A phenylalanine on a helix of the target, a tail protein, lies amid the surface that this 82-residue minibinder covers in the starting model. Nearby are more aromatic rings, leucines, methionines and some acidic side chains. All structures and binding outcomes here come from computation, and none has been measured.

Target sequence: MGIDLPTPAASDVYVDNIFMVFALANRARRYTQGIALPLSVRDVCDVCEHYQSLLPRAWLFELIFMLDDLWLDEYNKSSKKT

Starting binder: SLPLSDPEFRDLRRRLLDAVRRLKEAVDRGEPPPALFEVAEASGASEPAAAAFILSFAPVYASSRDVYRAIRREADRILDEQ

Backbone model:
Amino acid sequence: MGIDLPTPAASDVYVDNIFMVFALANRARRYTQGIALPLSVRDVCDVCEHYQSLLPRAWLFELIFMLDDLWLDEYNKSSKKT
Amino acid sequence: SLPLSDPEFRDLRRRLLDAVRRLKEAVDRGEPPPALFEVAEASGASEPAAAAFILSFAPVYASSRDVYRAIRREADRILDEQ
Repeated sequence: MGIDLPTPAASDVYVDNIFMVFALANRARRYTQGIALPLSVRDVCDVCEHYQSLLPRAWLFELIFMLDDLWLDEYNKSSKKT
Repeated sequence: SLPLSDPEFRDLRRRLLDAVRRLKEAVDRGEPPPALFEVAEASGASEPAAAAFILSFAPVYASSRDVYRAIRREADRILDEQ
């Protein structure tokens, strides 16, 4: 195997796009009784109506929900300690 | 047809996962807010996208009001520069 392609400079448009979609969707996150609810497909699709996604929907959802799972795990960590 | 090849998508996914992991480690070590933004930028994010991403995780990492305010001030400073 040859040398992997170098990581793009600090302005990788796909990383930027995913971070922005996640941040925008996270603004609509719902909470019930202090428990954060997962982001939904609808939350992500609502962002995409007003903010361009650079990835096909299947890949976009995979990455956003991966980030959301990690976010929820960290959020729930403090609840479990209490 | 697809904007990325399968290896490129897997690399993007890995970099995003690593960004969250490294962010958690930096927070656990008590790193100051600028270091958190450097972690996000190392994944390939531009300064504005990194700031948006870090602000999305502030609710899960803010162990104190001082930490939360420091994260917000640094993000606002970056976003005002754009």

The binder meets the target mainly through its first and third helices, the loop leading into the third, and its N-terminal loop. Each round alters the working design, the best binder so far, which is replaced only when a variant improves on it.

Round 1 changes phenylalanine 9 to serine in the first helix, where the ring rests against the target's Trp59, Glu62 and Leu63. Predicted binding is far lower. Serine keeps only Trp59, and the binder's Pro3 and Leu4 lose the target's Tyr14. A small polar side chain probably cannot fill this largely hydrophobic space.

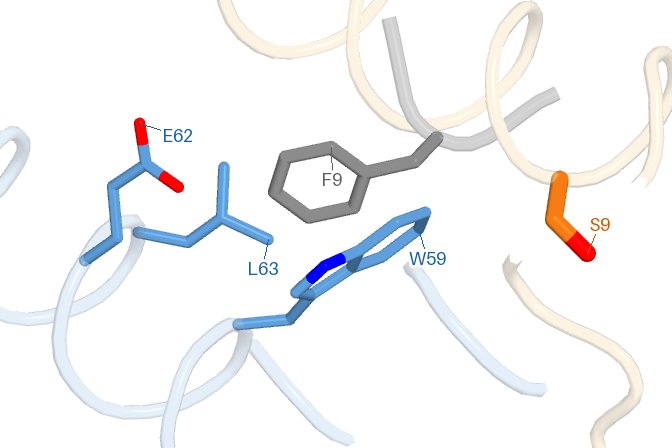
Phenylalanine 9 to serine beside Trp59, Glu62 and Leu63, with the old side chain gray, the new one orange and target residues blue. Throughout, dashed lines are the polar contacts of just the one model drawn; some don't hold up in repeat predictions, and the text doesn't count them.

Round 2 changes serine 43 to phenylalanine, at a second-helix position touching the target's Phe19. Following this change, the binder is expected to bind less tightly. The new ring loses Phe19 and only grazes the target's Val15, so its bulk seems to find no useful place.

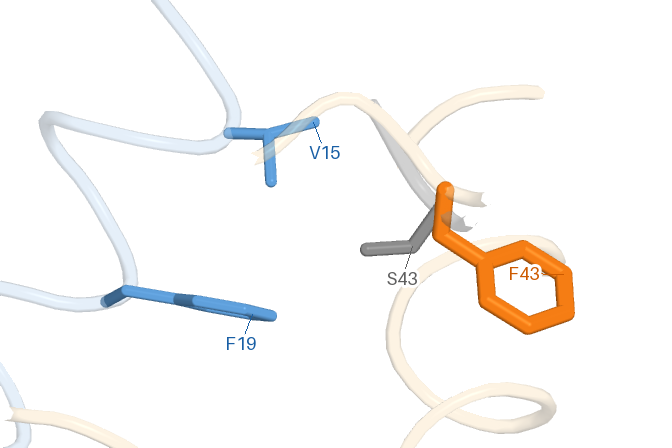
Serine 43 to phenylalanine, with the target's Val15 and Phe19.

Round 3 changes tyrosine 61 to histidine in the third helix, where the tyrosine just brushes the target's Glu74. The change is predicted to be about neutral for binding. Histidine makes no lasting contact with the target, and there was apparently little to lose. The working design keeps its tyrosine.

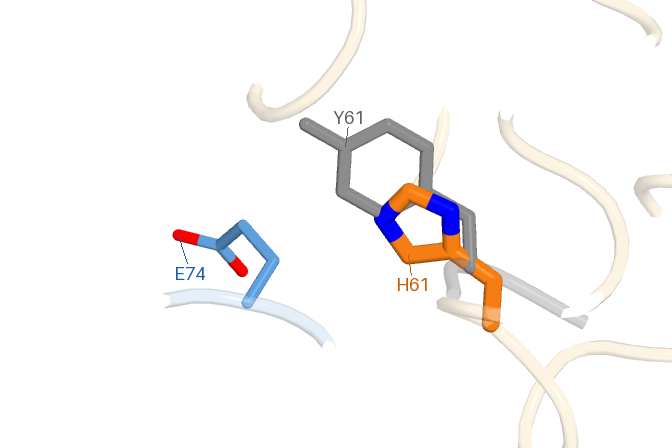
Tyrosine 61 to histidine near the target's Glu74.

Round 4 pairs alanine 19 to glutamate, in the first helix, with alanine 52 to leucine, in the third. The binder's Ala19 lightly touches the target's Phe19, and Ala52 skims its Met20 and Ala23. Against the target, this form is predicted to perform far worse than the working design. Leucine settles against Met20, while glutamate finds no stable partner. A charge beside a hydrophobic surface may be costly, but the two effects cannot be separated.

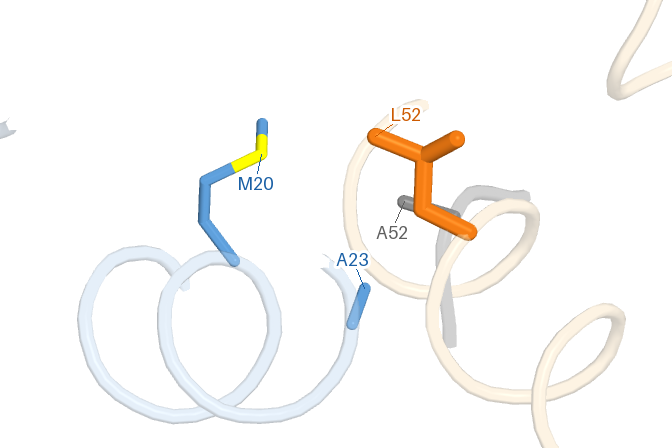
Alanine 52 to leucine, with the target's Met20 and Ala23.

Round 5 combines leucine 4 to threonine with leucine 12 to arginine. Leu4, in the N-terminal loop, contacts the target's Tyr14 and Trp59, while Leu12, in the first helix, contacts its Tyr14, Val15 and Leu63. The pair is computed to be strongly unfavorable. Threonine trades Tyr14 for the target's Pro56, arginine retains only Tyr14, and the binder's Phe9 slips off Glu62 and Leu63. Added polarity plausibly disrupts this hydrophobic cluster, though either change could be responsible.

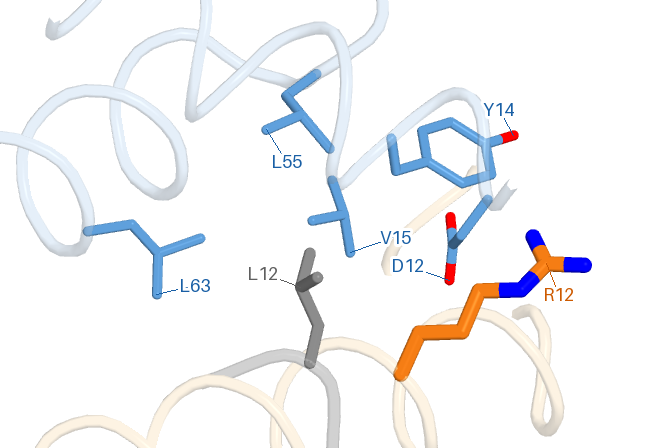
Leucine 12 to arginine among the target's Asp12, Tyr14, Val15, Leu55 and Leu63.

Round 6 changes leucine 16 to phenylalanine and serine 56 to leucine. In the first helix, Leu16 nestles among the target's Val15, Phe19, Leu63 and Met66. In the third, Ser56 lies against the target's Phe22, Ala23 and Asn26, with backbone hydrogen bonds to Asn26 and Trp71. Modelled binding is much lower. The variant cannot be placed reliably on the target, so its contacts are unknown. Both replacements are larger, and crowding at either site is a reasonable guess.

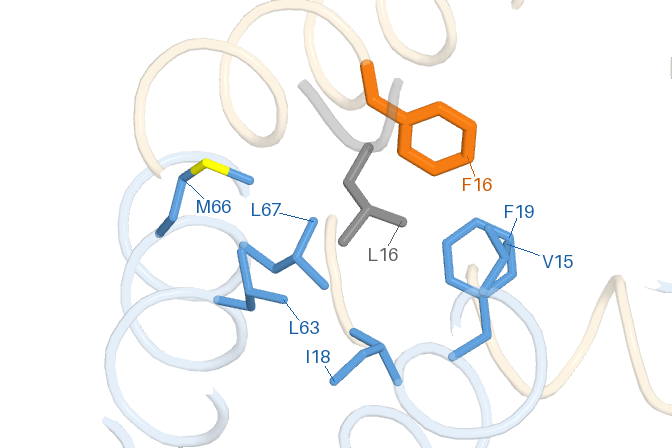
Leucine 16 to phenylalanine, overlaid on the earlier design's pose, among the target's Val15, Ile18, Phe19, Leu63, Met66 and Leu67.

Round 7 changes alanine 45 to proline in the loop before the third helix, where alanine touches the target's Phe19. With proline, the binder is expected to hold the target less tightly. It keeps Phe19 and adds the target's Asp16, while contacts of the binder's N-terminal loop rearrange. The local contacts do not explain the loss, although proline may strain a loop that hydrogen-bonds to the target on either side of it.

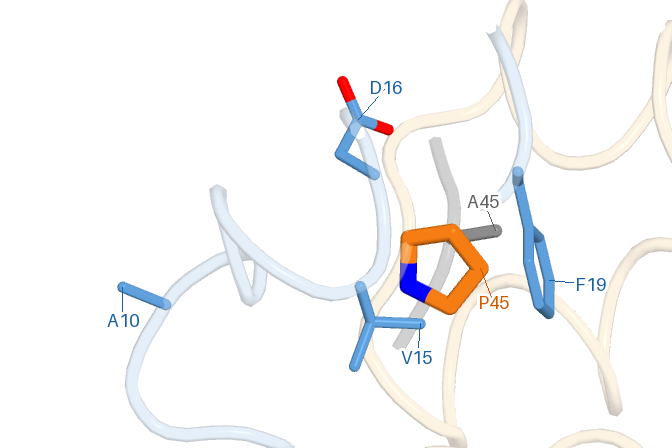
Alanine 45 to proline, with the target's Ala10, Val15, Asp16 and Phe19.

Round 8 changes alanine 52 to tyrosine, at the third-helix position that skims the target's Met20 and Ala23. This is predicted to benefit binding, and the variant becomes the working design. Tyrosine lies against Met20, and aromatic rings often pair well with methionine's sulfur-bearing side chain. Leucine also reached Met20 in round 4, but there the accompanying glutamate may have masked any gain, or the ring itself may matter.

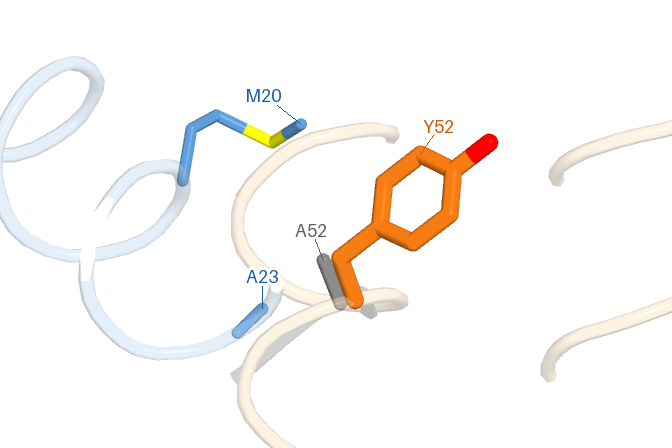
Alanine 52 to tyrosine beside the target's Met20 and Ala23.

Round 9 changes phenylalanine 53 to glutamine. This third-helix ring sits against the target's Phe19, Phe22 and Leu67. The glutamine form is predicted to perform far worse than the working design. Of those partners only Phe19 remains, suggesting that a polar amide is a poor substitute for a ring in this aromatic hollow.

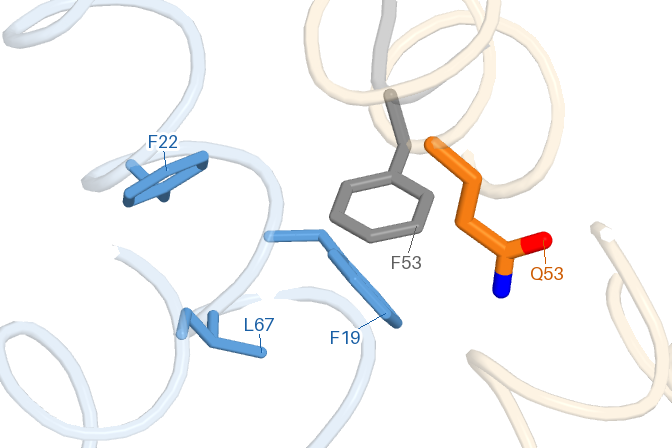
Phenylalanine 53 to glutamine, with the target's Phe19, Phe22 and Leu67.

Round 10 changes leucine 17 to arginine in the first helix, where leucine touches the target's Met66 and Leu70. The computed effect on binding is negligible, and the change is not kept. Arginine loses Leu70 but holds Met66, perhaps using its hydrocarbon stem while its charge stays in water.

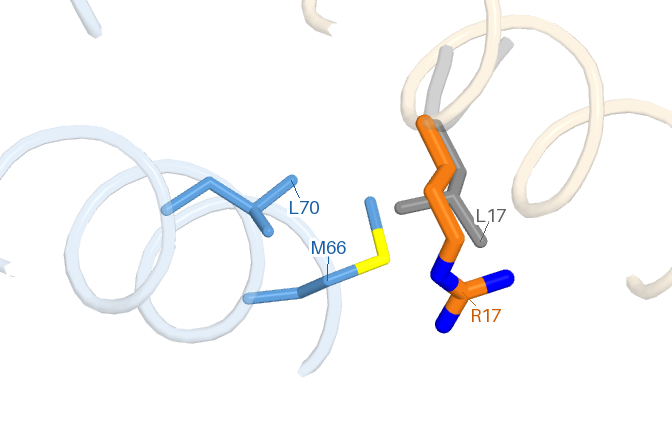
Leucine 17 to arginine near the target's Met66 and Leu70.

Round 11 changes serine 56 to alanine. In the working design, this serine contacts the target's Phe22 and Asn26, with backbone hydrogen bonds to Asn26 and Trp71. Predicted binding holds steady, so serine stays. Alanine touches Phe22, Ala23 and Asn26 and keeps the bond to Trp71, though not the one to Asn26. The hydroxyl appears dispensable when the side chain remains small.

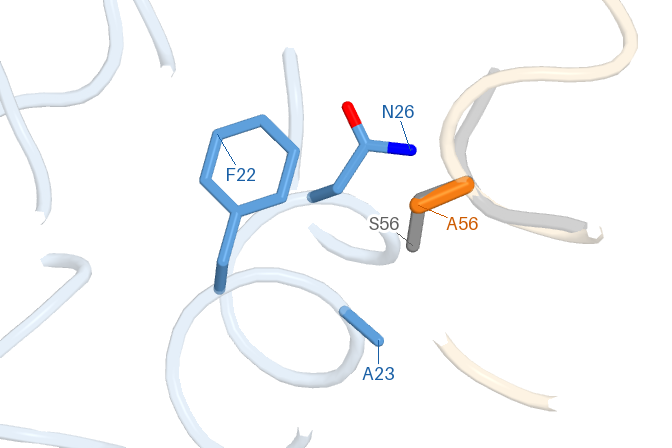
Serine 56 to alanine, with the target's Phe22, Ala23 and Asn26.

Round 12 changes phenylalanine 53 to arginine, again replacing the ring that meets the target's Phe19, Phe22 and Leu67. Afterward, the binder is expected to bind far less tightly. Arginine keeps Phe19 and forms a salt bridge with the target's Asp16, but Phe22 and Leu67 are lost and the binder shifts position. As with glutamine, the likely cost is lost hydrophobic contact, which the new charge pair does not repay.

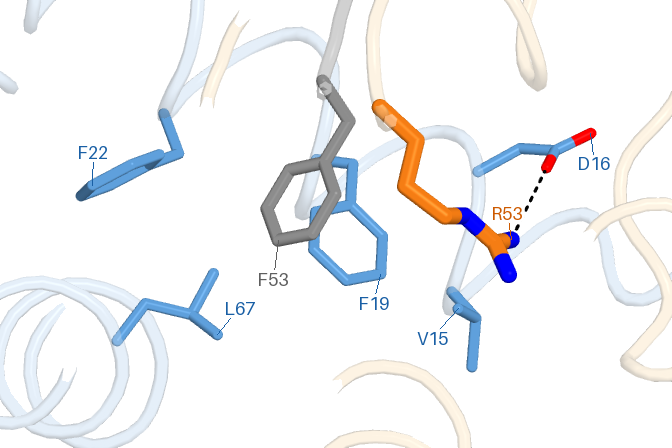
Phenylalanine 53 to arginine among the target's Val15, Asp16, Phe19, Phe22 and Leu67.

Round 13 changes arginine 15 to methionine in the first helix. The arginine only grazes the target's Val15 in the working design, although it forms a salt bridge with the target's Asp12 in the starting model. The change is predicted to be highly detrimental, and no dependable bound arrangement emerges. So light a contact does not explain this, but the positive charge near Asp12 may matter.

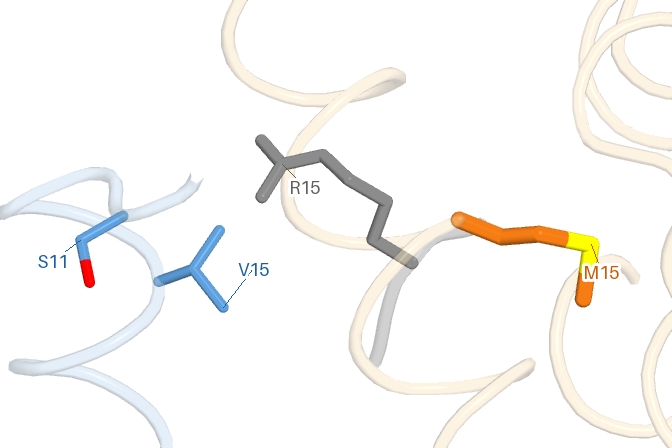
Arginine 15 to methionine near the target's Ser11 and Val15.

Round 14 changes leucine 4 to methionine, where the N-terminal loop leans on the target's Tyr14 and Trp59. This form is predicted to perform on a par with the working design, which keeps leucine. Methionine preserves both contacts, as might be expected of a similarly sized hydrophobic side chain.

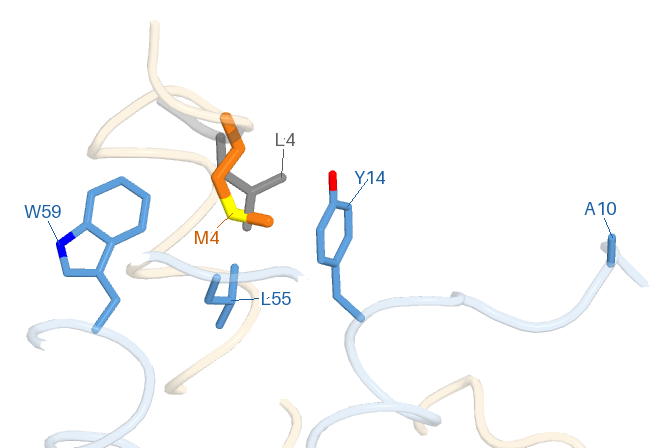
Leucine 4 to methionine, with the target's Ala10, Tyr14, Leu55 and Trp59.

Round 15 changes arginine 13 to aspartate. From the first helix, this arginine forms a salt bridge with the target's Glu62 and lies along its Leu63 and Met66. The change is computed to be very unfavorable, leaving the binder's position on the target uncertain. Aspartate would probably repel Glu62 and be too short to cover the hydrophobic neighbors.

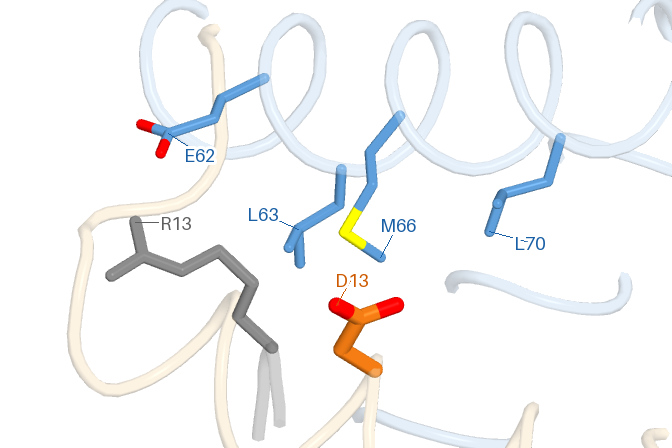
Arginine 13 to aspartate, overlaid on the earlier design's pose, with the target's Glu62, Leu63, Met66 and Leu70.

Round 16 pairs leucine 2 to proline, in the N-terminal loop, with phenylalanine 57 to methionine, in the third helix. Leu2 contacts the target's Trp59, and Phe57 its Trp71. Predicted binding is higher, and both changes enter the working design. Methionine stays against Trp71, proline merely brushes the target's Tyr14, and the binder's Leu4 moves from Trp59 to the target's Leu55. A stiffer loop or a more adaptable partner for Trp71 could help, but the contacts offer no clear explanation, and neither change is tested alone.

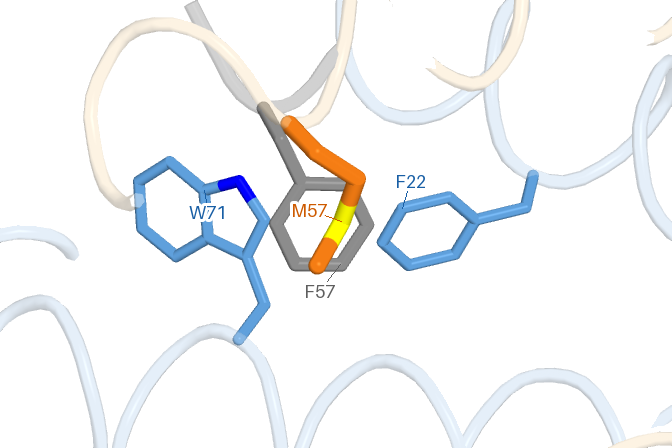
Phenylalanine 57 to methionine, with the target's Phe22 and Trp71.

This is the best design overall, carrying leucine 2 to proline, alanine 52 to tyrosine and phenylalanine 57 to methionine. It is predicted to bind far better than the starting design, with a confidently modelled interface.

Final binder: SPPLSDPEFRDLRRRLLDAVRRLKEAVDRGEPPPALFEVAEASGASEPAAAYFILSMAPVYASSRDVYRAIRREADRILDEQ

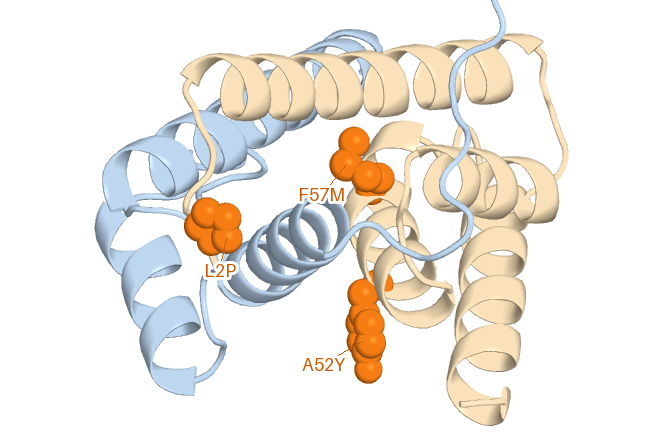
The final complex, with the target pale blue, the binder pale orange and the side chains that differ from the start as orange spheres.

For this target, the predictions favor large hydrophobic anchors: the binder's Phe9 against the target's Trp59 and Leu63, and Phe53 against its Phe19 and Phe22. The binder's Leu12 and Leu16 fill the space between, though they are tested only in paired changes. Tyrosine at binder position 52 usefully covers the target's Met20, and methionine at 57, together with proline at 2, suits the surface at the target's Trp71. Positive charge is favored at binder positions 13 and 15, which pair with the target's Glu62 and Asp12 in the final model.

Elsewhere in the binder, the predictions allow serine or alanine at 56, leucine or methionine at 4, and some freedom at 17 and 61. They argue against polar or charged replacements for the two phenylalanine anchors, removing either Arg13 or Arg15, a bulky ring at 43, and proline at 45.